Engineer: The binder covers a surface of helix, strand and loop on PrtN, a transcriptional regulator of pyocin genes from Gammaproteobacteria.

The target sequence is: MPRQETVELVYRIFGDVLVPLEQVRERWFRNLNKENFSKALACGRIALPVTTLDDSHKAMQFVALDHLAAYVDQRANQAG

The starting nanobody is: EVQLAESGGGLVEPGGSLRLSCAASGRTDGIKIMGWGRQAPGKQRELVATILGNGIEVYVDSVKGRFTISRDNAKNTVYLQMNSLKPEDTAVYYCNAVRRLNRYRDSSSWGQGTQVTVSS

Backbone model:
């Protein structure tokens, strides 16, 4: 479960509960191109589940706020 | 496969109050986020209020202090108490749910909406 402070911080950064996948890449994974980012998500190297509308495989892809906040918390714990 | 049923919309004068409800049915296991968005005519849908599975509430700045989201996890129902309503709050209000599908995937679902009109 992400911490409240982290959820508030991430919401302030992105301004949404569902953040478009490219926006996440541009802000947090700029060293990865779109192809390598997508591969890392698909294989679980980056622990960010992908959200789509109504389970549609053609729908625009997002990352939900709770996952973004949990990712930040995980990274903070590992750095400590 | 998640069905969302909104209710509680209507016509109200400025300064008035409304309480919206949204019940989730169908495949409700794994719902972790519920919330509300709104769309005024000719505008893009915007976030209003969201509640996470751990109870954290998130609000757009324009409604802070006036709107309160709450959730009954046992019923998979989310509520939006809207106080001090302004004409700018006029919109169709949509319920949203995000459900965990598996380790790598979530799905997001939206309801059909309920009209809120604030007019003198």

Analyst: Every structure and binding effect we discuss is computed, not measured. Numbering runs sequentially along each chain, without an antibody scheme. Each design mutates the template, meaning the best design so far.

Engineer: In the binder's CDR2, L52 rests on target V7 and D66. Should L52Y be avoided?

Analyst: Yes, predicted binding drops sharply. No reliable pose emerges, perhaps because the ring is too large for leucine's space.

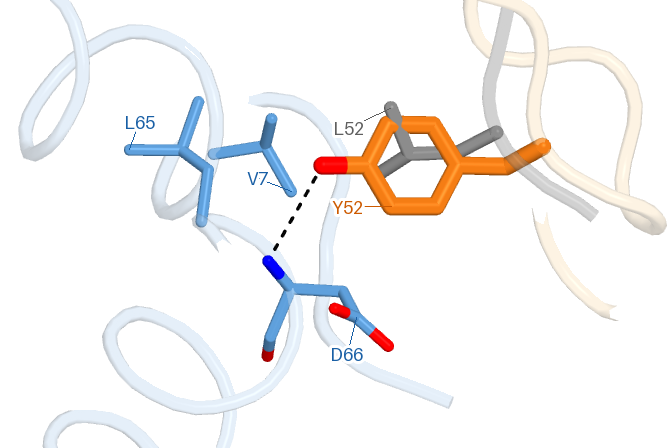
L52Y is shown with the old side chain gray, the new one orange, and target V7, L65 and D66 blue. Here and below, any dashes link polar atoms that lie close in one sampled model; the discussion ignores those that don't recur across predictions.

Engineer: R100 in CDR3 lies against target H67. Is R100L predicted to strengthen or weaken binding?

Analyst: To weaken it greatly. The binder has no convincing placement, so arginine's reach or charge may matter here.

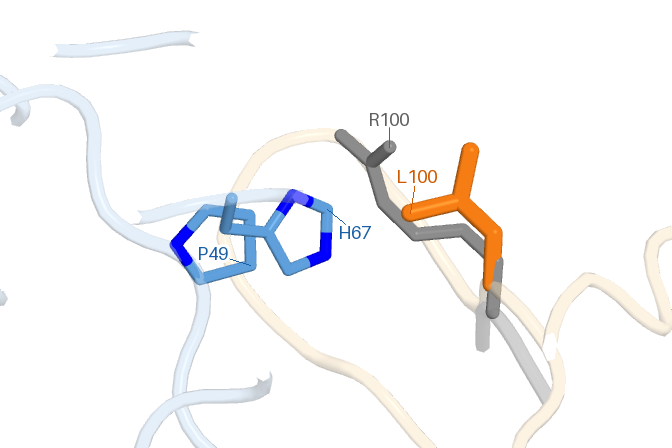
R100L is shown with target P49 and H67.

Engineer: Y104 in CDR3 touches target G44 and pairs backbones with target V50. Does Y104G improve on the template?

Analyst: No, the predictions are roughly equal. The pose shifts, and glycine's backbone hydrogen-bonds to target T51 and T52, suggesting the ring is dispensable. The template stays.

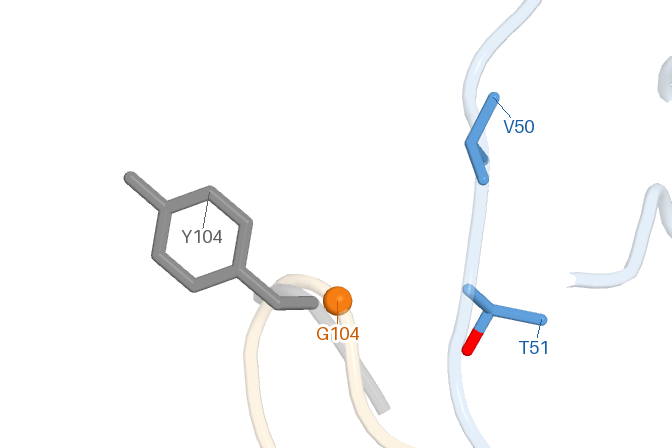
Y104G is shown with target V50 and T51, the old binder overlaid on the new pose.

Engineer: D106 in CDR3 pairs backbones with target V50 and T52 and hydrogen-bonds to target T51 and H67, near the target's like-charged D66. Should D106F be avoided?

Analyst: Yes, modelled binding falls steeply, with no dependable pose. Losing a small polar group probably costs more than relieving repulsion gains.

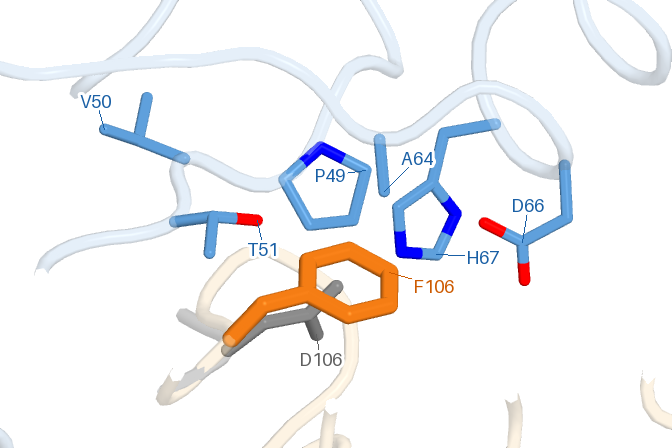
D106F is overlaid on the earlier pose beside target T51, D66 and H67.

Engineer: I56 in CDR2 sits on the target's helical Q4 and V7. Does I56E strengthen or weaken binding?

Analyst: It is predicted to weaken it severely. The pose is uncertain; a charge likely suits the nonpolar target V7 poorly.

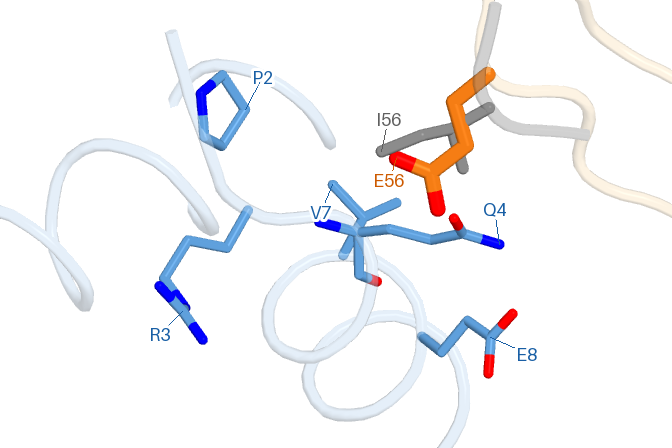
I56E appears with target Q4, V7 and E8.

Engineer: I33 in CDR1 contacts target V17 and D66, and V58 in CDR2 contacts target Y11. Is I33Y with V58Y an improvement?

Analyst: No, a large predicted step backward, without a trustworthy pose. The rings may crowd the interface, though either mutation could be responsible.

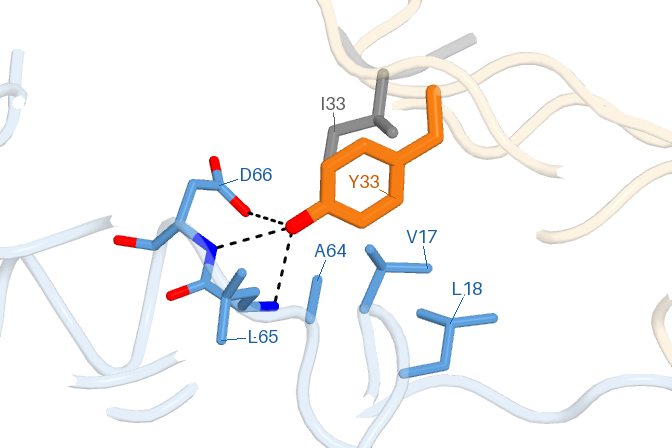
I33Y appears with target V17, L18 and D66.

Engineer: L101 in CDR3 has no consistent target contact. Should L101V be avoided?

Analyst: Not necessarily; it is predicted to be neutral and isn't kept. Valine only grazes target D55, so this position seems peripheral.

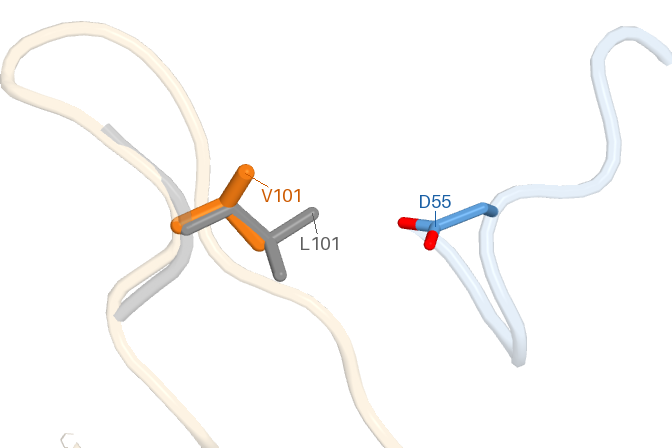
L101V appears with target D55.

Engineer: L52 leans on target V7 and D66, while S107 in CDR3 brushes target T51 and T52. Does L52P with S107N strengthen or weaken binding?

Analyst: Predicted binding is far weaker, and no clear pose forms. Proline may distort CDR2 and sacrifice leucine's fit, but its effect isn't isolated.

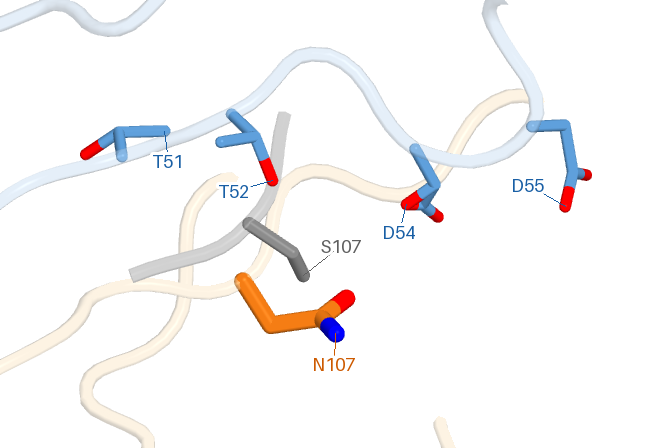
S107N is drawn with target T51, T52, D54 and D55.

Engineer: Does S107R alone, at that lightly touching serine, improve on the template?

Analyst: No, it is predicted to be about level, so serine stays. Arginine hydrogen-bonds to target T52, touches target L53 and forms a salt bridge with target D54. Binder R105 loses its own bond to target T52, possibly offsetting the gain.

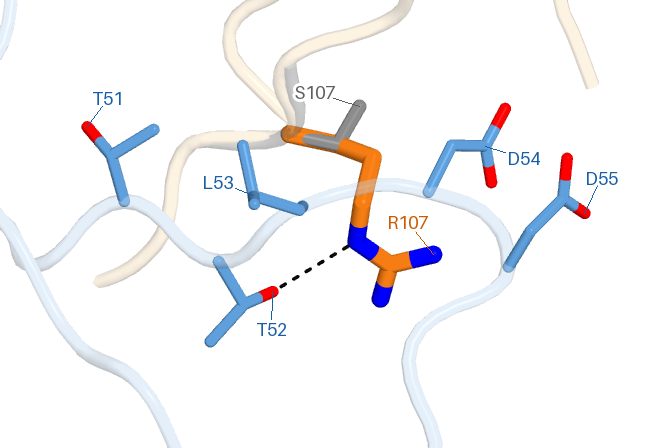
S107R is drawn with target T52, L53 and D54.

Engineer: In CDR2, T50 rests on target V17 and Y59 skims target Y11. Should T50V with Y59N be avoided?

Analyst: Yes, computed binding drops heavily. Valine still meets target V17, asparagine makes no lasting contact, and binder R105 and S108 lose hydrogen bonds to target T52. The effect may be indirect, and neither mutation can be singled out.

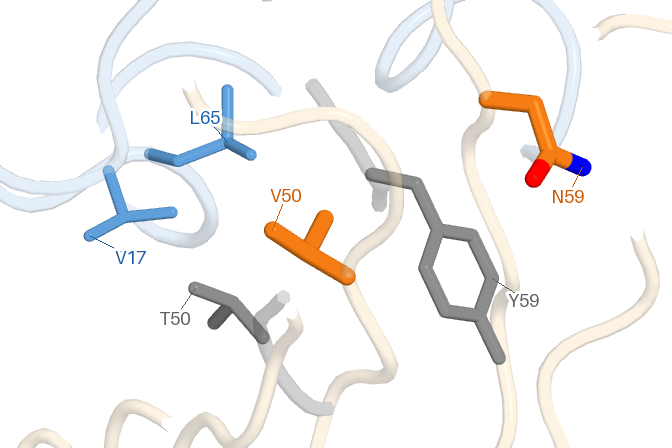
T50V and Y59N are drawn with target V17 and L65.

Engineer: N54 in CDR2 touches target M1 and hydrogen-bonds to the backbone of target P2. Which way does N54W move binding?

Analyst: Toward much weaker predicted binding. Tryptophan lies against target M1, P2 and D66 but lacks the hydrogen bond. Its bulk may be unwelcome beside the target's N-terminus.

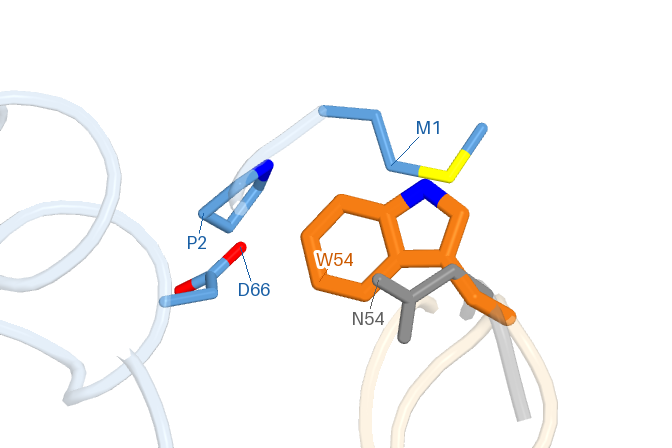
N54W is shown with target M1, P2 and D66.

Engineer: In CDR3, R99 has no stable target contact, and S108 pairs backbones with target T52 and D54. Is R99K with S108T an improvement?

Analyst: No, a predicted step backward. Threonine hydrogen-bonds to target T51, but that backbone pairing disappears, as does binder R105's bond to target T52. Threonine's branching may disturb the loop, though R99K could contribute.

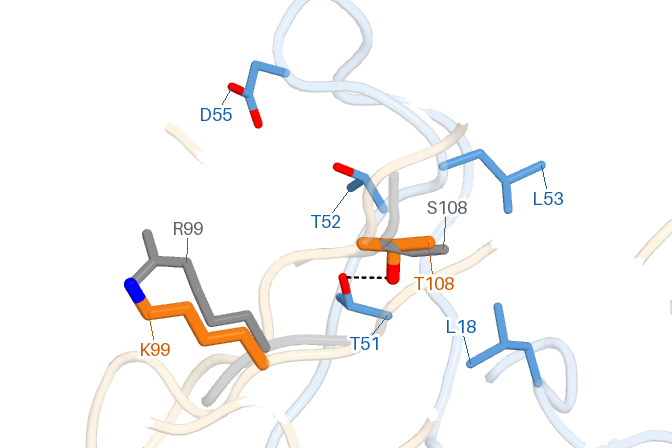
S108T and R99K are shown with target L18, T51 and T52.

Engineer: Y104 and D106 both pair with the target backbone around V50, and D106 also bonds to target T51 and H67. Should Y104G with D106F be avoided?

Analyst: Yes, expected binding plunges, and the pose is unresolved. The single mutations point to D106F, which glycine's flexibility apparently cannot rescue.

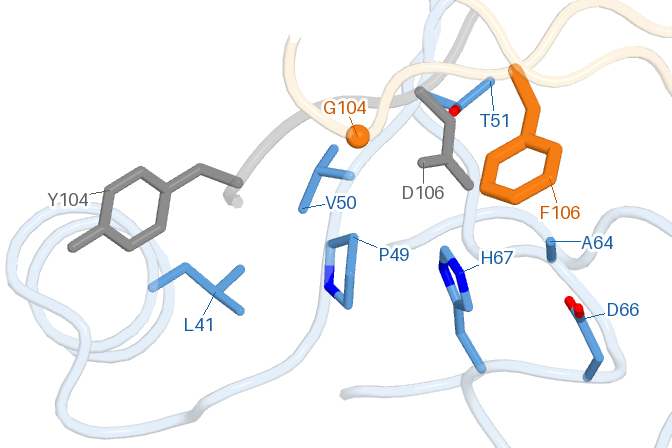
D106F and Y104G are shown with target V50, T51 and H67.

Engineer: Back at N54, which contacts target M1 and P2, does N54S strengthen or weaken binding?

Analyst: It is predicted to strengthen it, and this becomes the template. Serine still touches target M1 but gives up the bond to target P2. The pose shifts: framework L47 moves from target V17 to G15 and D16, and binder T50 hydrogen-bonds to target Y11. Tryptophan also lost the P2 bond, so small size may be what allows better seating.

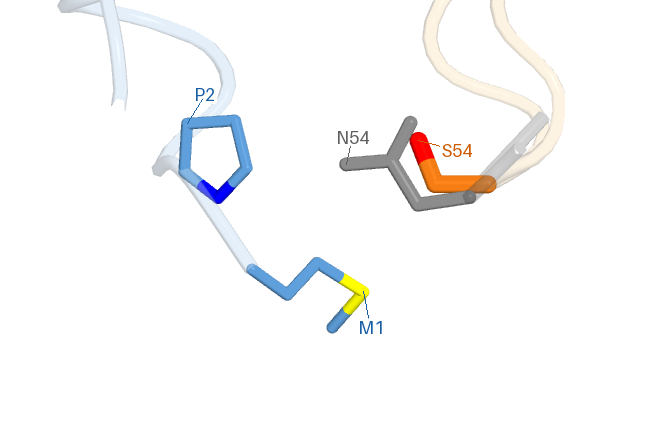
N54S appears with target M1 and P2.

Engineer: In this template, R100 grazes target H67 and R105 forms a salt bridge with target D54. Is R100K with R105Y an improvement?

Analyst: No, it is predicted to be far worse. Lysine holds no regular contact, and tyrosine rests on target T52. Losing a positive charge beside the target's acidic loop is a plausible cause, although both mutations may count.

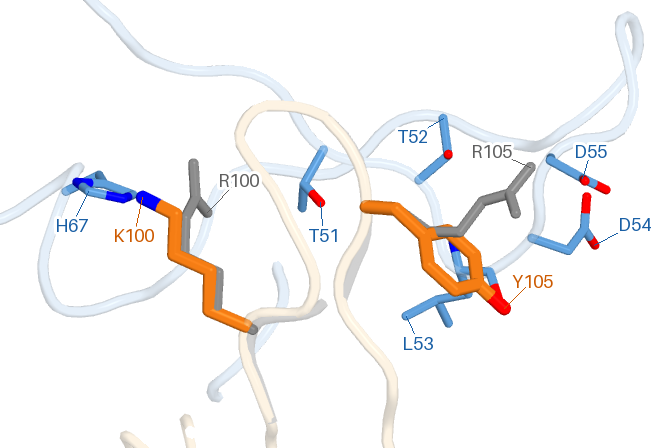
R105Y and R100K appear with target T52, D54, D55 and H67.

Engineer: I56 covers target Q4 and V7, while D106 now bonds to target T51 and the backbone of target T52 and D54. Should I56G with D106Y be avoided?

Analyst: Yes, predicted binding falls a long way, leaving no credible pose. Glycine removes nonpolar packing and tyrosine again puts a ring in a polar site; either might suffice.

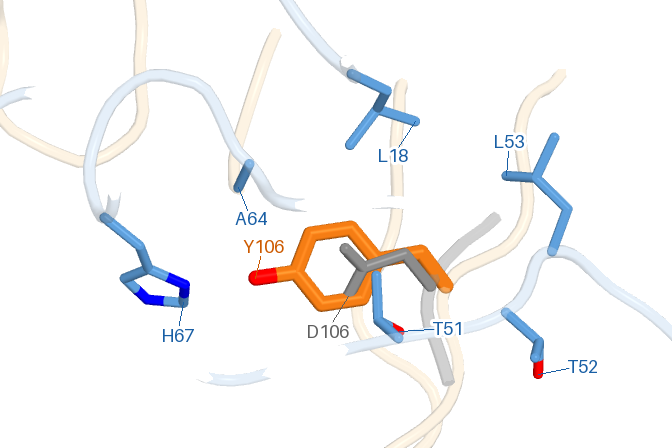
D106Y appears with target T51, T52 and H67.

Engineer: S108 now only just reaches target L18. Does S108L strengthen or weaken binding?

Analyst: Modelled binding strengthens, and the mutation joins the template. Leucine settles against target L18, binder V98 gains contact with target V17, and binder R105 forms a salt bridge with target D55. A larger nonpolar side chain probably covers this hydrophobic patch better.

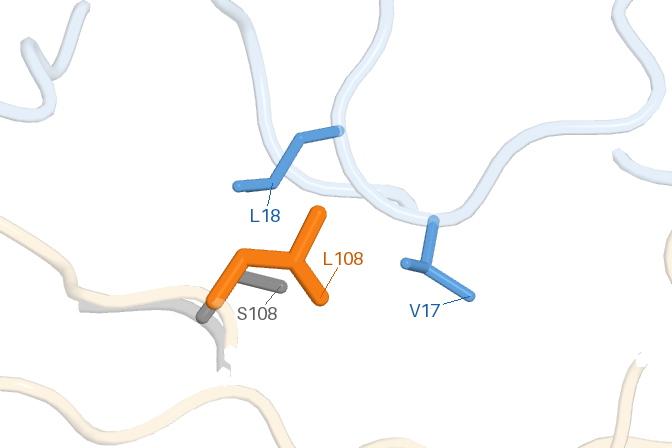
S108L is drawn with target V17 and L18.

Engineer: K32 in CDR1 forms a salt bridge with target D66, and the backbone of E57 in CDR2 hydrogen-bonds to target Q4. Does K32H with E57T improve on the template?

Analyst: Yes, a predicted improvement, and both are kept. Histidine hydrogen-bonds to target D66, threonine retains the backbone bond, and binder I33 and L52 regain contact with target D66. Closer packing may outweigh the lost salt bridge, but neither mutation earns the credit alone.

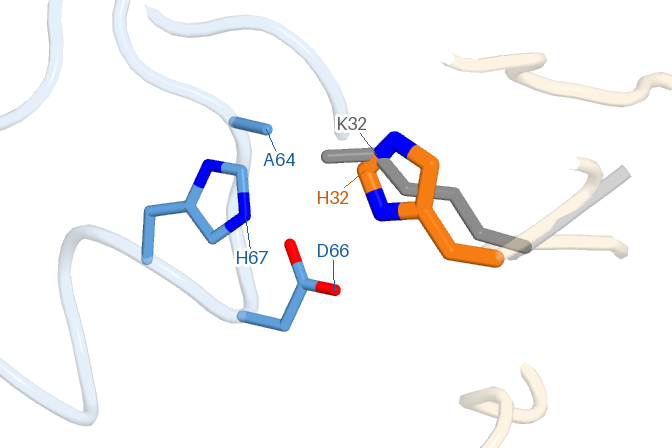
K32H is drawn with target A64, D66 and H67.

Engineer: Which design is best overall?

Analyst: The one carrying K32H, N54S, E57T and S108L. It is predicted to bind far better than the start, with a confidently modelled interface.

Its sequence is: EVQLAESGGGLVEPGGSLRLSCAASGRTDGIHIMGWGRQAPGKQRELVATILGSGITVYVDSVKGRFTISRDNAKNTVYLQMNSLKPEDTAVYYCNAVRRLNRYRDSLSWGQGTQVTVSS

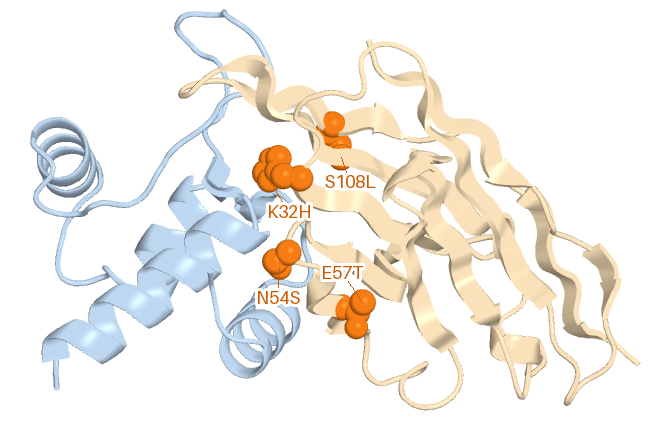
The final complex shows the target in pale blue and the binder in pale orange, with mutated side chains as orange spheres.

Engineer: What does this target want from a binder?

Analyst: The predictions favor medium-sized nonpolar side chains at binder I33, L47, L52, I56, V58, V98 and L108, covering target V7, Y11, V17 and L18. Around them, they favor a small residue at binder position 54 and hydrogen bonds from binder T50 and H32 to target Y11 and D66, respectively. In CDR3, they favor backbone pairing with target T52, a small polar D106, and keeping R100 and R105, the latter beside the target's acidic loop.

They argue against aromatic rings at binder positions 52, 54 and 106, a negative charge at 56 and leucine at 100. Extra contacts alone, as with N54W or S107R, do not ensure stronger predicted binding.